The target was a glutaredoxin domain-containing protein from Oceanobacillus.

Target sequence: MDNYDVIIYVSDNNQYCTKVVNLVKKYDVTYKIKNVTQNRDYMTEMQKKGVYGTPAMFVKGEKLSILGFQKERIHHTLRKVEN

Starting nanobody, with each chain numbered sequentially: QVQLQESGGGLVMTGGSLRLSCAVSGRSVSSLSVAWFRQAPGKEREFVSGMNAEGDRKYSADSVKDRFTISRDKTKNTVYLQMNSLKPEDTAVYYCAANRPAEPTSPEDESEYNYWGQGTQVTVSS

The predicted pose of the binder on its target:
Amino acid sequence: MDNYDVIIYVSDNNQYCTKVVNLVKKYDVTYKIKNVTQNRDYMTEMQKKGVYGTPAMFVKGEKLSILGFQKERIHHTLRKVEN
Amino acid sequence: QVQLQESGGGLVMTGGSLRLSCAVSGRSVSSLSVAWFRQAPGKEREFVSGMNAEGDRKYSADSVKDRFTISRDKTKNTVYLQMNSLKPEDTAVYYCAANRPAEPTSPEDESEYNYWGQGTQVTVSS
Repeated sequence: MDNYDVIIYVSDNNQYCTKVVNLVKKYDVTYKIKNVTQNRDYMTEMQKKGVYGTPAMFVKGEKLSILGFQKERIHHTLRKVEN
Repeated sequence: QVQLQESGGGLVMTGGSLRLSCAVSGRSVSSLSVAWFRQAPGKEREFVSGMNAEGDRKYSADSVKDRFTISRDKTKNTVYLQMNSLKPEDTAVYYCAANRPAEPTSPEDESEYNYWGQGTQVTVSS
């Protein structure tokens, strides 16, 4: 993880990616969006982490990614790391 | 909490140079998108220059792009605005601004930025 609290892998034309990004915006966390449709290096990067679908959210200090729009899991995880 | 404090403003002759500083506390400057805005008396606040969190994309208003350069120092956690070839129309209060997304959607839009400093006065005399 670079200096960001959250990294979100997204793809174009995916309403759940939009929902995850909008949810993350509600927390006092820094975040980087990596669009795999627009940058193939991000697709490769994500797949090397064992993740093959978007949205996929990685949070500093957490071992497992959060796949899809898992609202309650995202909420509880971000509450742990927000400033 | 992210806090921003500008410094380095002052009085300068036309053609002179100034370097503004914006000390960032609460988070690393390299995790924030950052920008400078300015407001002249009786005018709306306007975008001057900005930079994404990675530091690999910089944005400038057309009126300053040949004269002003945004930069930062990760060690000092500080954003800079180098202003060269200053003109009387550059007279304004300059504000440092920041936000949590690494990439601004509309870097020129002040609503993109949630954290603001108090401003520093720059006065350019003939």

All the structures here were modeled, so every effect on binding is a prediction and not a measurement.

Round 1 tried Y115W in the binder's CDR3 loop. The starting design had no reliable placement on the target, so Tyr115 had no contacts to assign. The variant came out behind in the prediction. It found no settled position with the larger ring either, and the start remained the parent sequence, the best design so far.

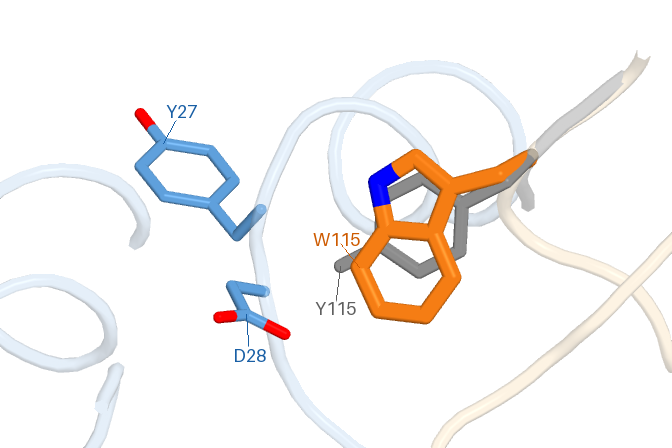
Y115W near target Tyr27 and Asp28, with the old binder laid onto the new pose, the old side chain gray, the new one orange and target residues blue. Dashes in these pictures mark polar contacts in a single prediction; the text goes by what most predictions agree on, which may be fewer bonds.

Round 2 combined S28I+E54D+Y115F, in CDR1, CDR2 and CDR3 respectively, at residues without known partners. The combination was inferior by the score. Its placement stayed uncertain, and no single edit could be blamed.

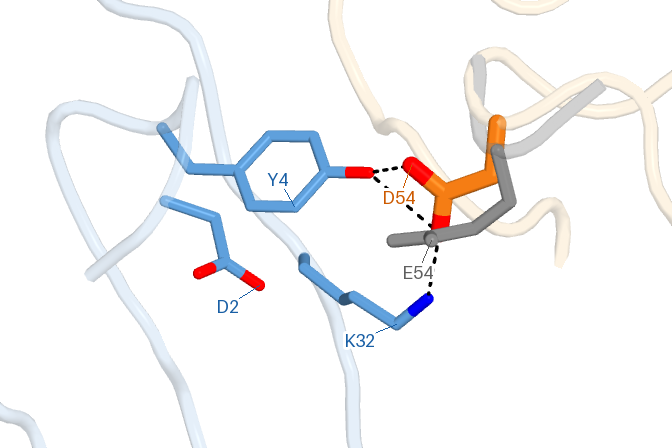
E54D beside target Asp2, Tyr4 and Lys32.

Round 3 also changed all three loops of the unplaced parent sequence, with S31V+A53W+R100S. The prediction put it behind. It added hydrophobic bulk and removed a positive charge, but offered no dependable interface to show which mattered.

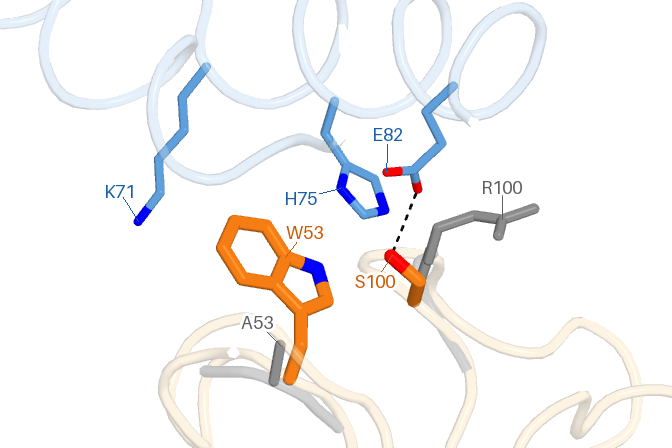
R100S and A53W with target Lys71, His75 and Glu82, the old binder laid onto the new pose.

In round 4, A53M lengthened a small CDR2 side chain with no established contacts. This was inferior by the score, and the modeled complex was too uncertain to say why.

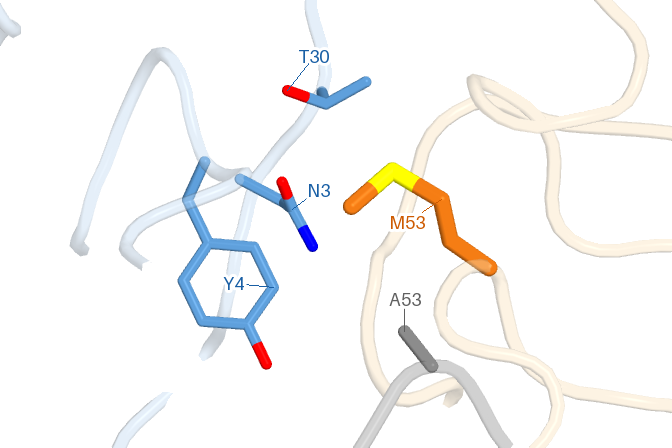
A53M with target Asn3, Tyr4 and Thr30.

Round 5 tested R100S alone in CDR3, where the arginine's partners were still unknown. The variant came out behind in the prediction. No trustworthy contacts emerged, though the result suggested that arginine's charge or reach was useful.

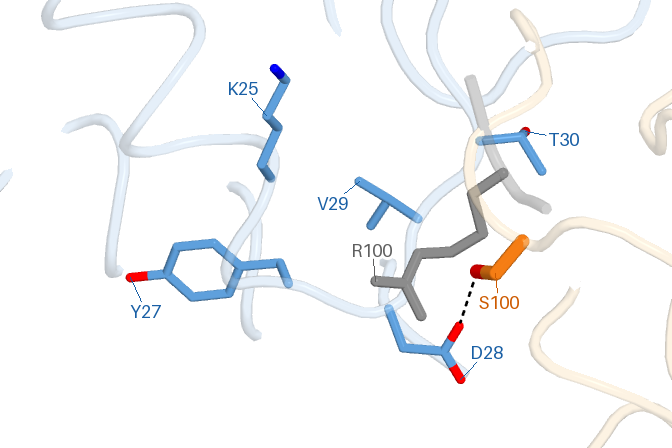
R100S near target Lys25 and Tyr27 through Thr30.

Round 6 brought S28Y+R100F+Y115K, putting rings into CDR1 and CDR3 and relocating a positive charge, again with no prior contacts to go on. By the score, it was inferior. The binder still lacked a clear site, leaving the cause open.

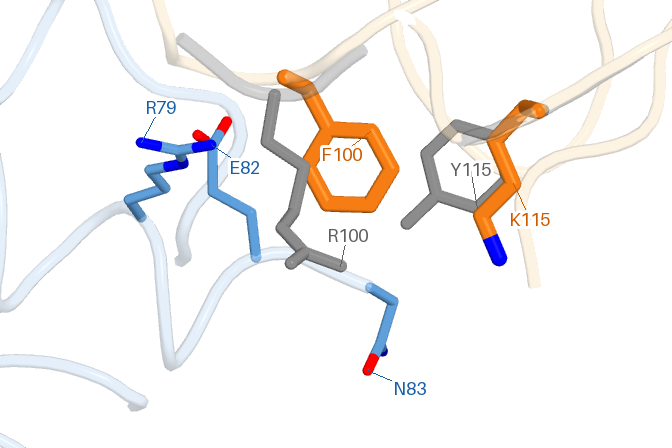
R100F and Y115K with target Arg79, Glu82 and Asn83, the old binder laid onto the new pose.

Round 7 made R27L+S31H+A53D at CDR1 and CDR2 residues whose partners were undefined. It finished behind in the prediction. The loops had become more negative, but without a credible placement the loss could not be traced to that.

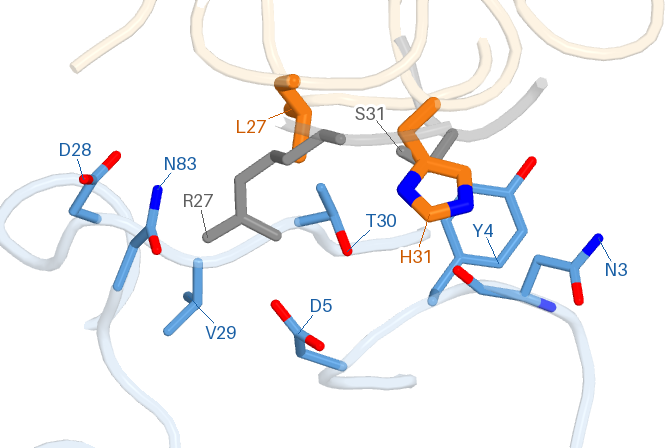
R27L and S31H among target residues including Asn3, Asp5, Asp28 and Thr30.

Round 8 introduced P101N in CDR3, replacing a proline that likewise had no assignable contacts. The variant came out far ahead in the prediction and became the parent sequence. The binder now had a defined site, with its Asn101 resting against Tyr31 on a target strand. Proline restricts the backbone and has no amide hydrogen to donate, so replacing it may have let the loop fit along that strand.

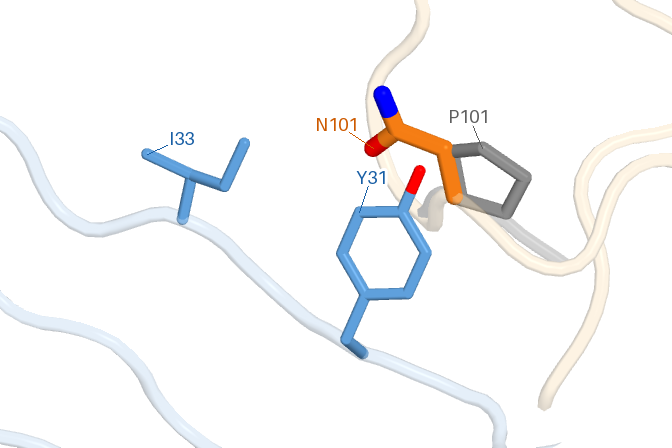
P101N beside target Tyr31 and Ile33.

Round 9 tried A53P in CDR2, where the alanine lay against target Tyr4. The result was far inferior by the score. The binder lost its well-defined placement altogether, perhaps because proline's ring bent the loop away from the shape that met the tyrosine.

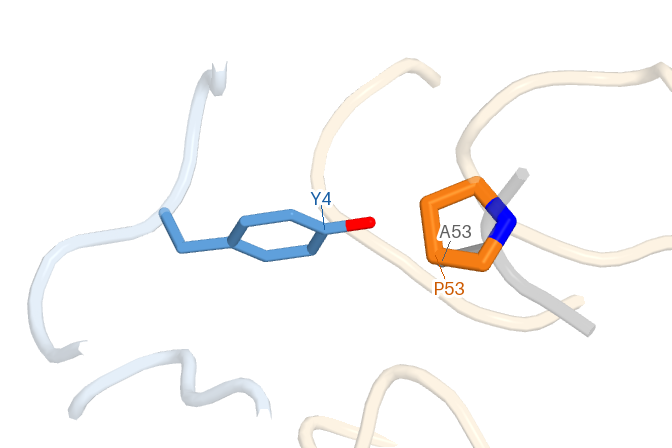
A53P beside target Tyr4.

Round 10 made R100P. The binder's Arg100 formed a salt bridge with target Asp28, hydrogen-bonded to the backbone of target Lys25 and Tyr27, and lay along target Asp28, Val29 and Thr30. Its own backbone also bonded to that of target Tyr31. The edit came out behind in the prediction. Of those contacts, proline kept only the Thr30 packing and the Tyr31 backbone bond. Binder Ser30 gained a hydrogen bond to target Asn3, apparently too little to replace the arginine's polar hold on the target loop.

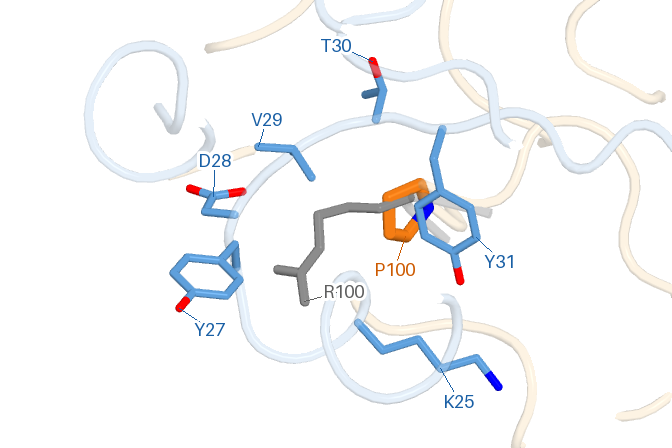
R100P with target Lys25 and Tyr27 through Tyr31.

In round 11, E54D shortened a CDR2 glutamate that hydrogen-bonded to target Tyr4 and formed a salt bridge with target Lys32. This was superior by the score and was carried forward. Aspartate made the same contacts, so they did not explain the gain, though a shorter side chain may cost less flexibility to hold in place. The same edit had been part of the losing combination in round 2, on a different parent sequence, so that group's result had been a poor guide to it.

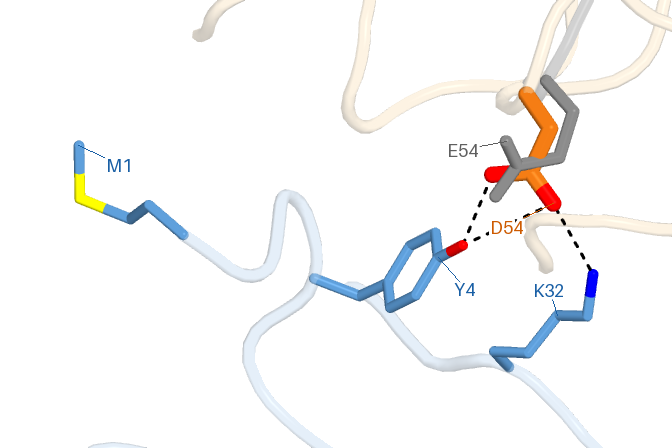
E54D with target Met1, Tyr4 and Lys32.

Round 12 tested N101V at the CDR3 residue resting on target Tyr31. The prediction placed it far behind. Valine still touched that tyrosine, but neighboring binder Arg100 lost its salt bridge to target Asp28. Asparagine tolerates backbone shapes that both proline and branched valine resist, so this position may have mattered mainly for shaping the loop.

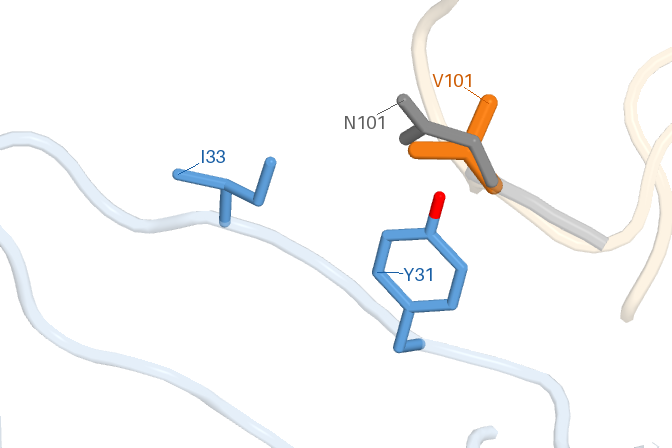
N101V beside target Tyr31 and Ile33.

Round 13 combined S31A+D54E+R100Y. In CDR1, Ser31 touched target Asn3 and Thr30, while binder Asp54 engaged target Tyr4 and Lys32, and binder Arg100 held the loop around target Asp28. The variant was far inferior by the score. Alanine preserved serine's contacts, and glutamate kept the Tyr4 bond but lost the Lys32 salt bridge. Tyrosine retained the packing and the backbone bond to target Tyr31, and hydrogen-bonded to Asp28, yet gave up arginine's salt bridge and its bonds to the target loop's backbone. Binder Arg27 also left target Asn83. The lost charge pairs were a plausible cause, although the edits could not be separated.

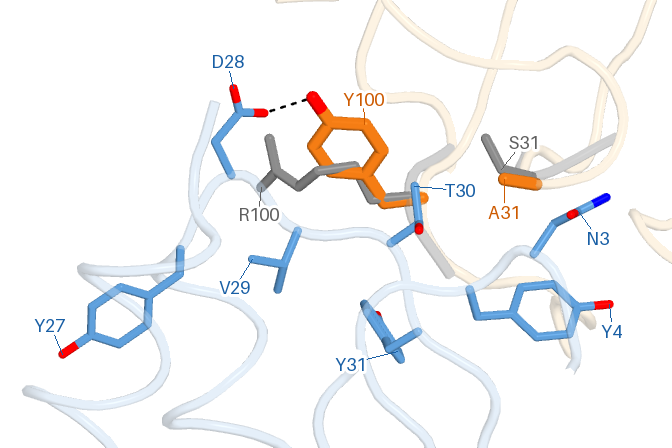
R100Y and S31A with target Asn3, Tyr4 and Tyr27 through Tyr31.

Round 14 reversed a charge with R100D, at the arginine paired with target Asp28. It came out far behind in the prediction, and the binder could no longer be placed reliably. A short acidic side chain would probably both repel Asp28 and fail to bond to the backbone oxygens that arginine had reached.

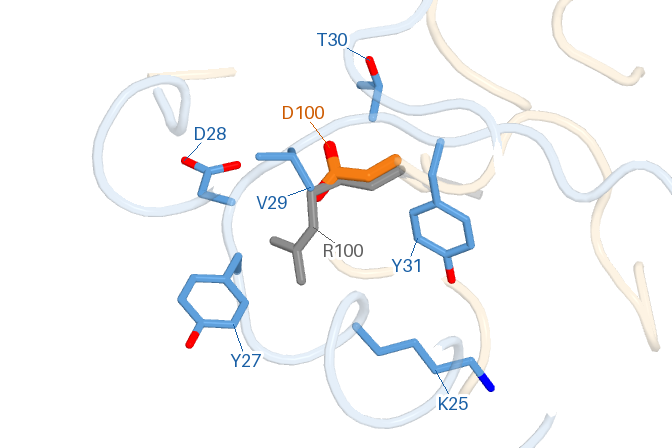
R100D near target Lys25 and Tyr27 through Tyr31, the variant laid onto the earlier design's pose.

Round 15 tried S31F, where the binder's serine sat against target Asn3 and Thr30. By the score, the variant was inferior. Phenylalanine kept both contacts and added target Tyr4, but binder Arg100 no longer lay against Thr30. The bulky ring may have gained its contact at the expense of the CDR3 fit.

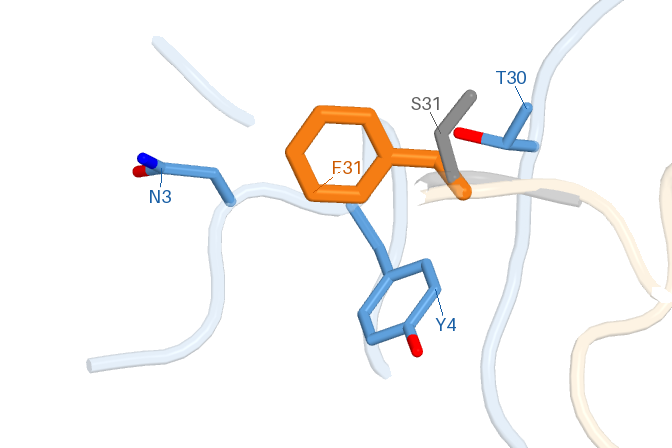
S31F with target Asn3, Tyr4 and Thr30.

Round 16 made V29A+N99S+E103D. Binder Val29 in CDR1 and Asn99 in CDR3 had no consistent target contact, and Glu103 in CDR3 only grazed target Lys32. The set came out ahead in the prediction, and all three edits entered the parent sequence. Binder Asp103 now formed a salt bridge with Lys32, and binder Arg100 gained packing against target Tyr31, while the new Ala29 and Ser99 still made no lasting contact. The salt bridge was an appealing explanation, but the other two edits could have helped by adjusting the loops.

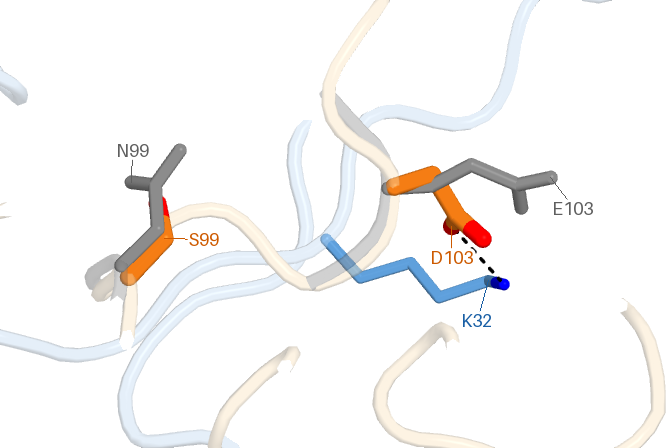
E103D and N99S with target Lys32.

Round 17 tested S31V at the CDR1 serine touching target Asn3 and Thr30. It was about level by the score, and the parent sequence was kept. Valine held those contacts and reached target Tyr4, while binder Arg27 lost its salt bridge to target Asp28 and its packing against target Thr30 and Asn83. The gain and the losses may have roughly cancelled.

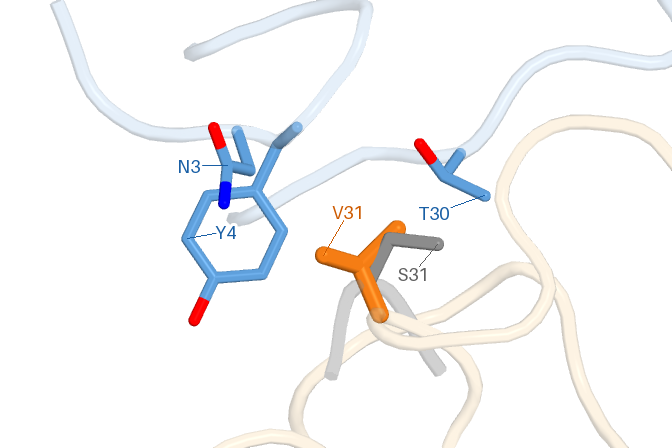
S31V with target Asn3, Tyr4 and Thr30.

Round 18 applied R100D to the updated parent sequence, whose arginine had its earlier polar bonds and lay along target Asp28 through Tyr31. The variant fell far behind in the prediction. Aspartate kept only the packing against target Val29 and the backbone bond to Tyr31, and its negative charge sat close to Asp28. Binder Arg27 also lost its salt bridge to target Asp5. This supported the inference that an attraction had been traded for a repulsion.

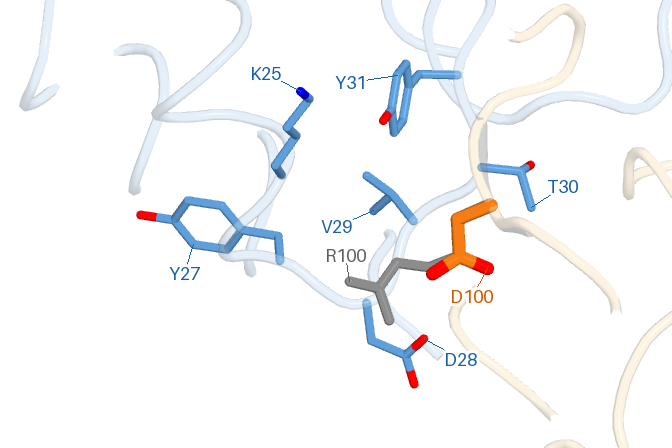
R100D with target Lys25 and Tyr27 through Tyr31.

The best design overall came from round 16 and carried V29A+E54D+N99S+P101N+E103D. It was far superior to the start by the score, with a confidently predicted interface.

Final sequence: QVQLQESGGGLVMTGGSLRLSCAVSGRSASSLSVAWFRQAPGKEREFVSGMNADGDRKYSADSVKDRFTISRDKTKNTVYLQMNSLKPEDTAVYYCAASRNADPTSPEDESEYNYWGQGTQVTVSS

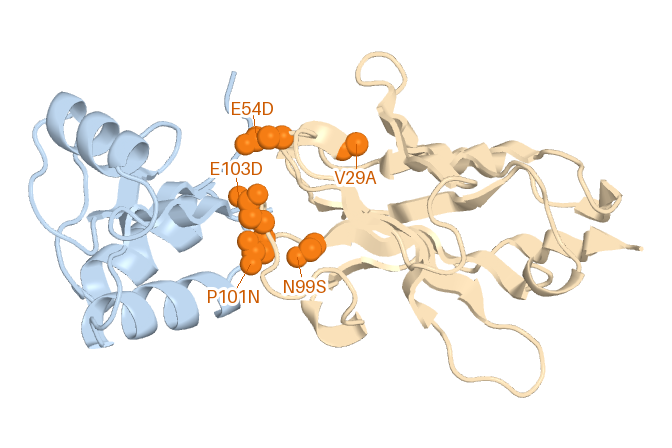
The whole final complex, with the target pale blue, the binder pale orange and side chains that differ from the start as orange spheres.

Against this target, the predictions favored a CDR3 lying along the strand at target Tyr31, held by backbone hydrogen bonds from binder Arg100 and Ala102. Binder position 100 did best with arginine, long and positive enough to pair with target Asp28 while reaching the backbone of target Lys25 and Tyr27. Position 101 favored asparagine, probably for the loop shape it allowed. Short acidic side chains at binder positions 54 and 103 both met target Lys32, although only the benefit at 54 was isolated.

Around that core, the favored binder kept small residues, with Ala53 and Ala102 against target Tyr4 and Ser31 against target Asn3 and Thr30, where valine was also tolerated. Binder Arg27 paired with target Asp5 and Asp28, and binder Tyr115 hydrogen-bonded to that same Asp28. The predictions argued against replacing the binder's Arg100, especially with aspartate, and against proline at 53, proline or valine at 101, and a ring as bulky as phenylalanine at 31.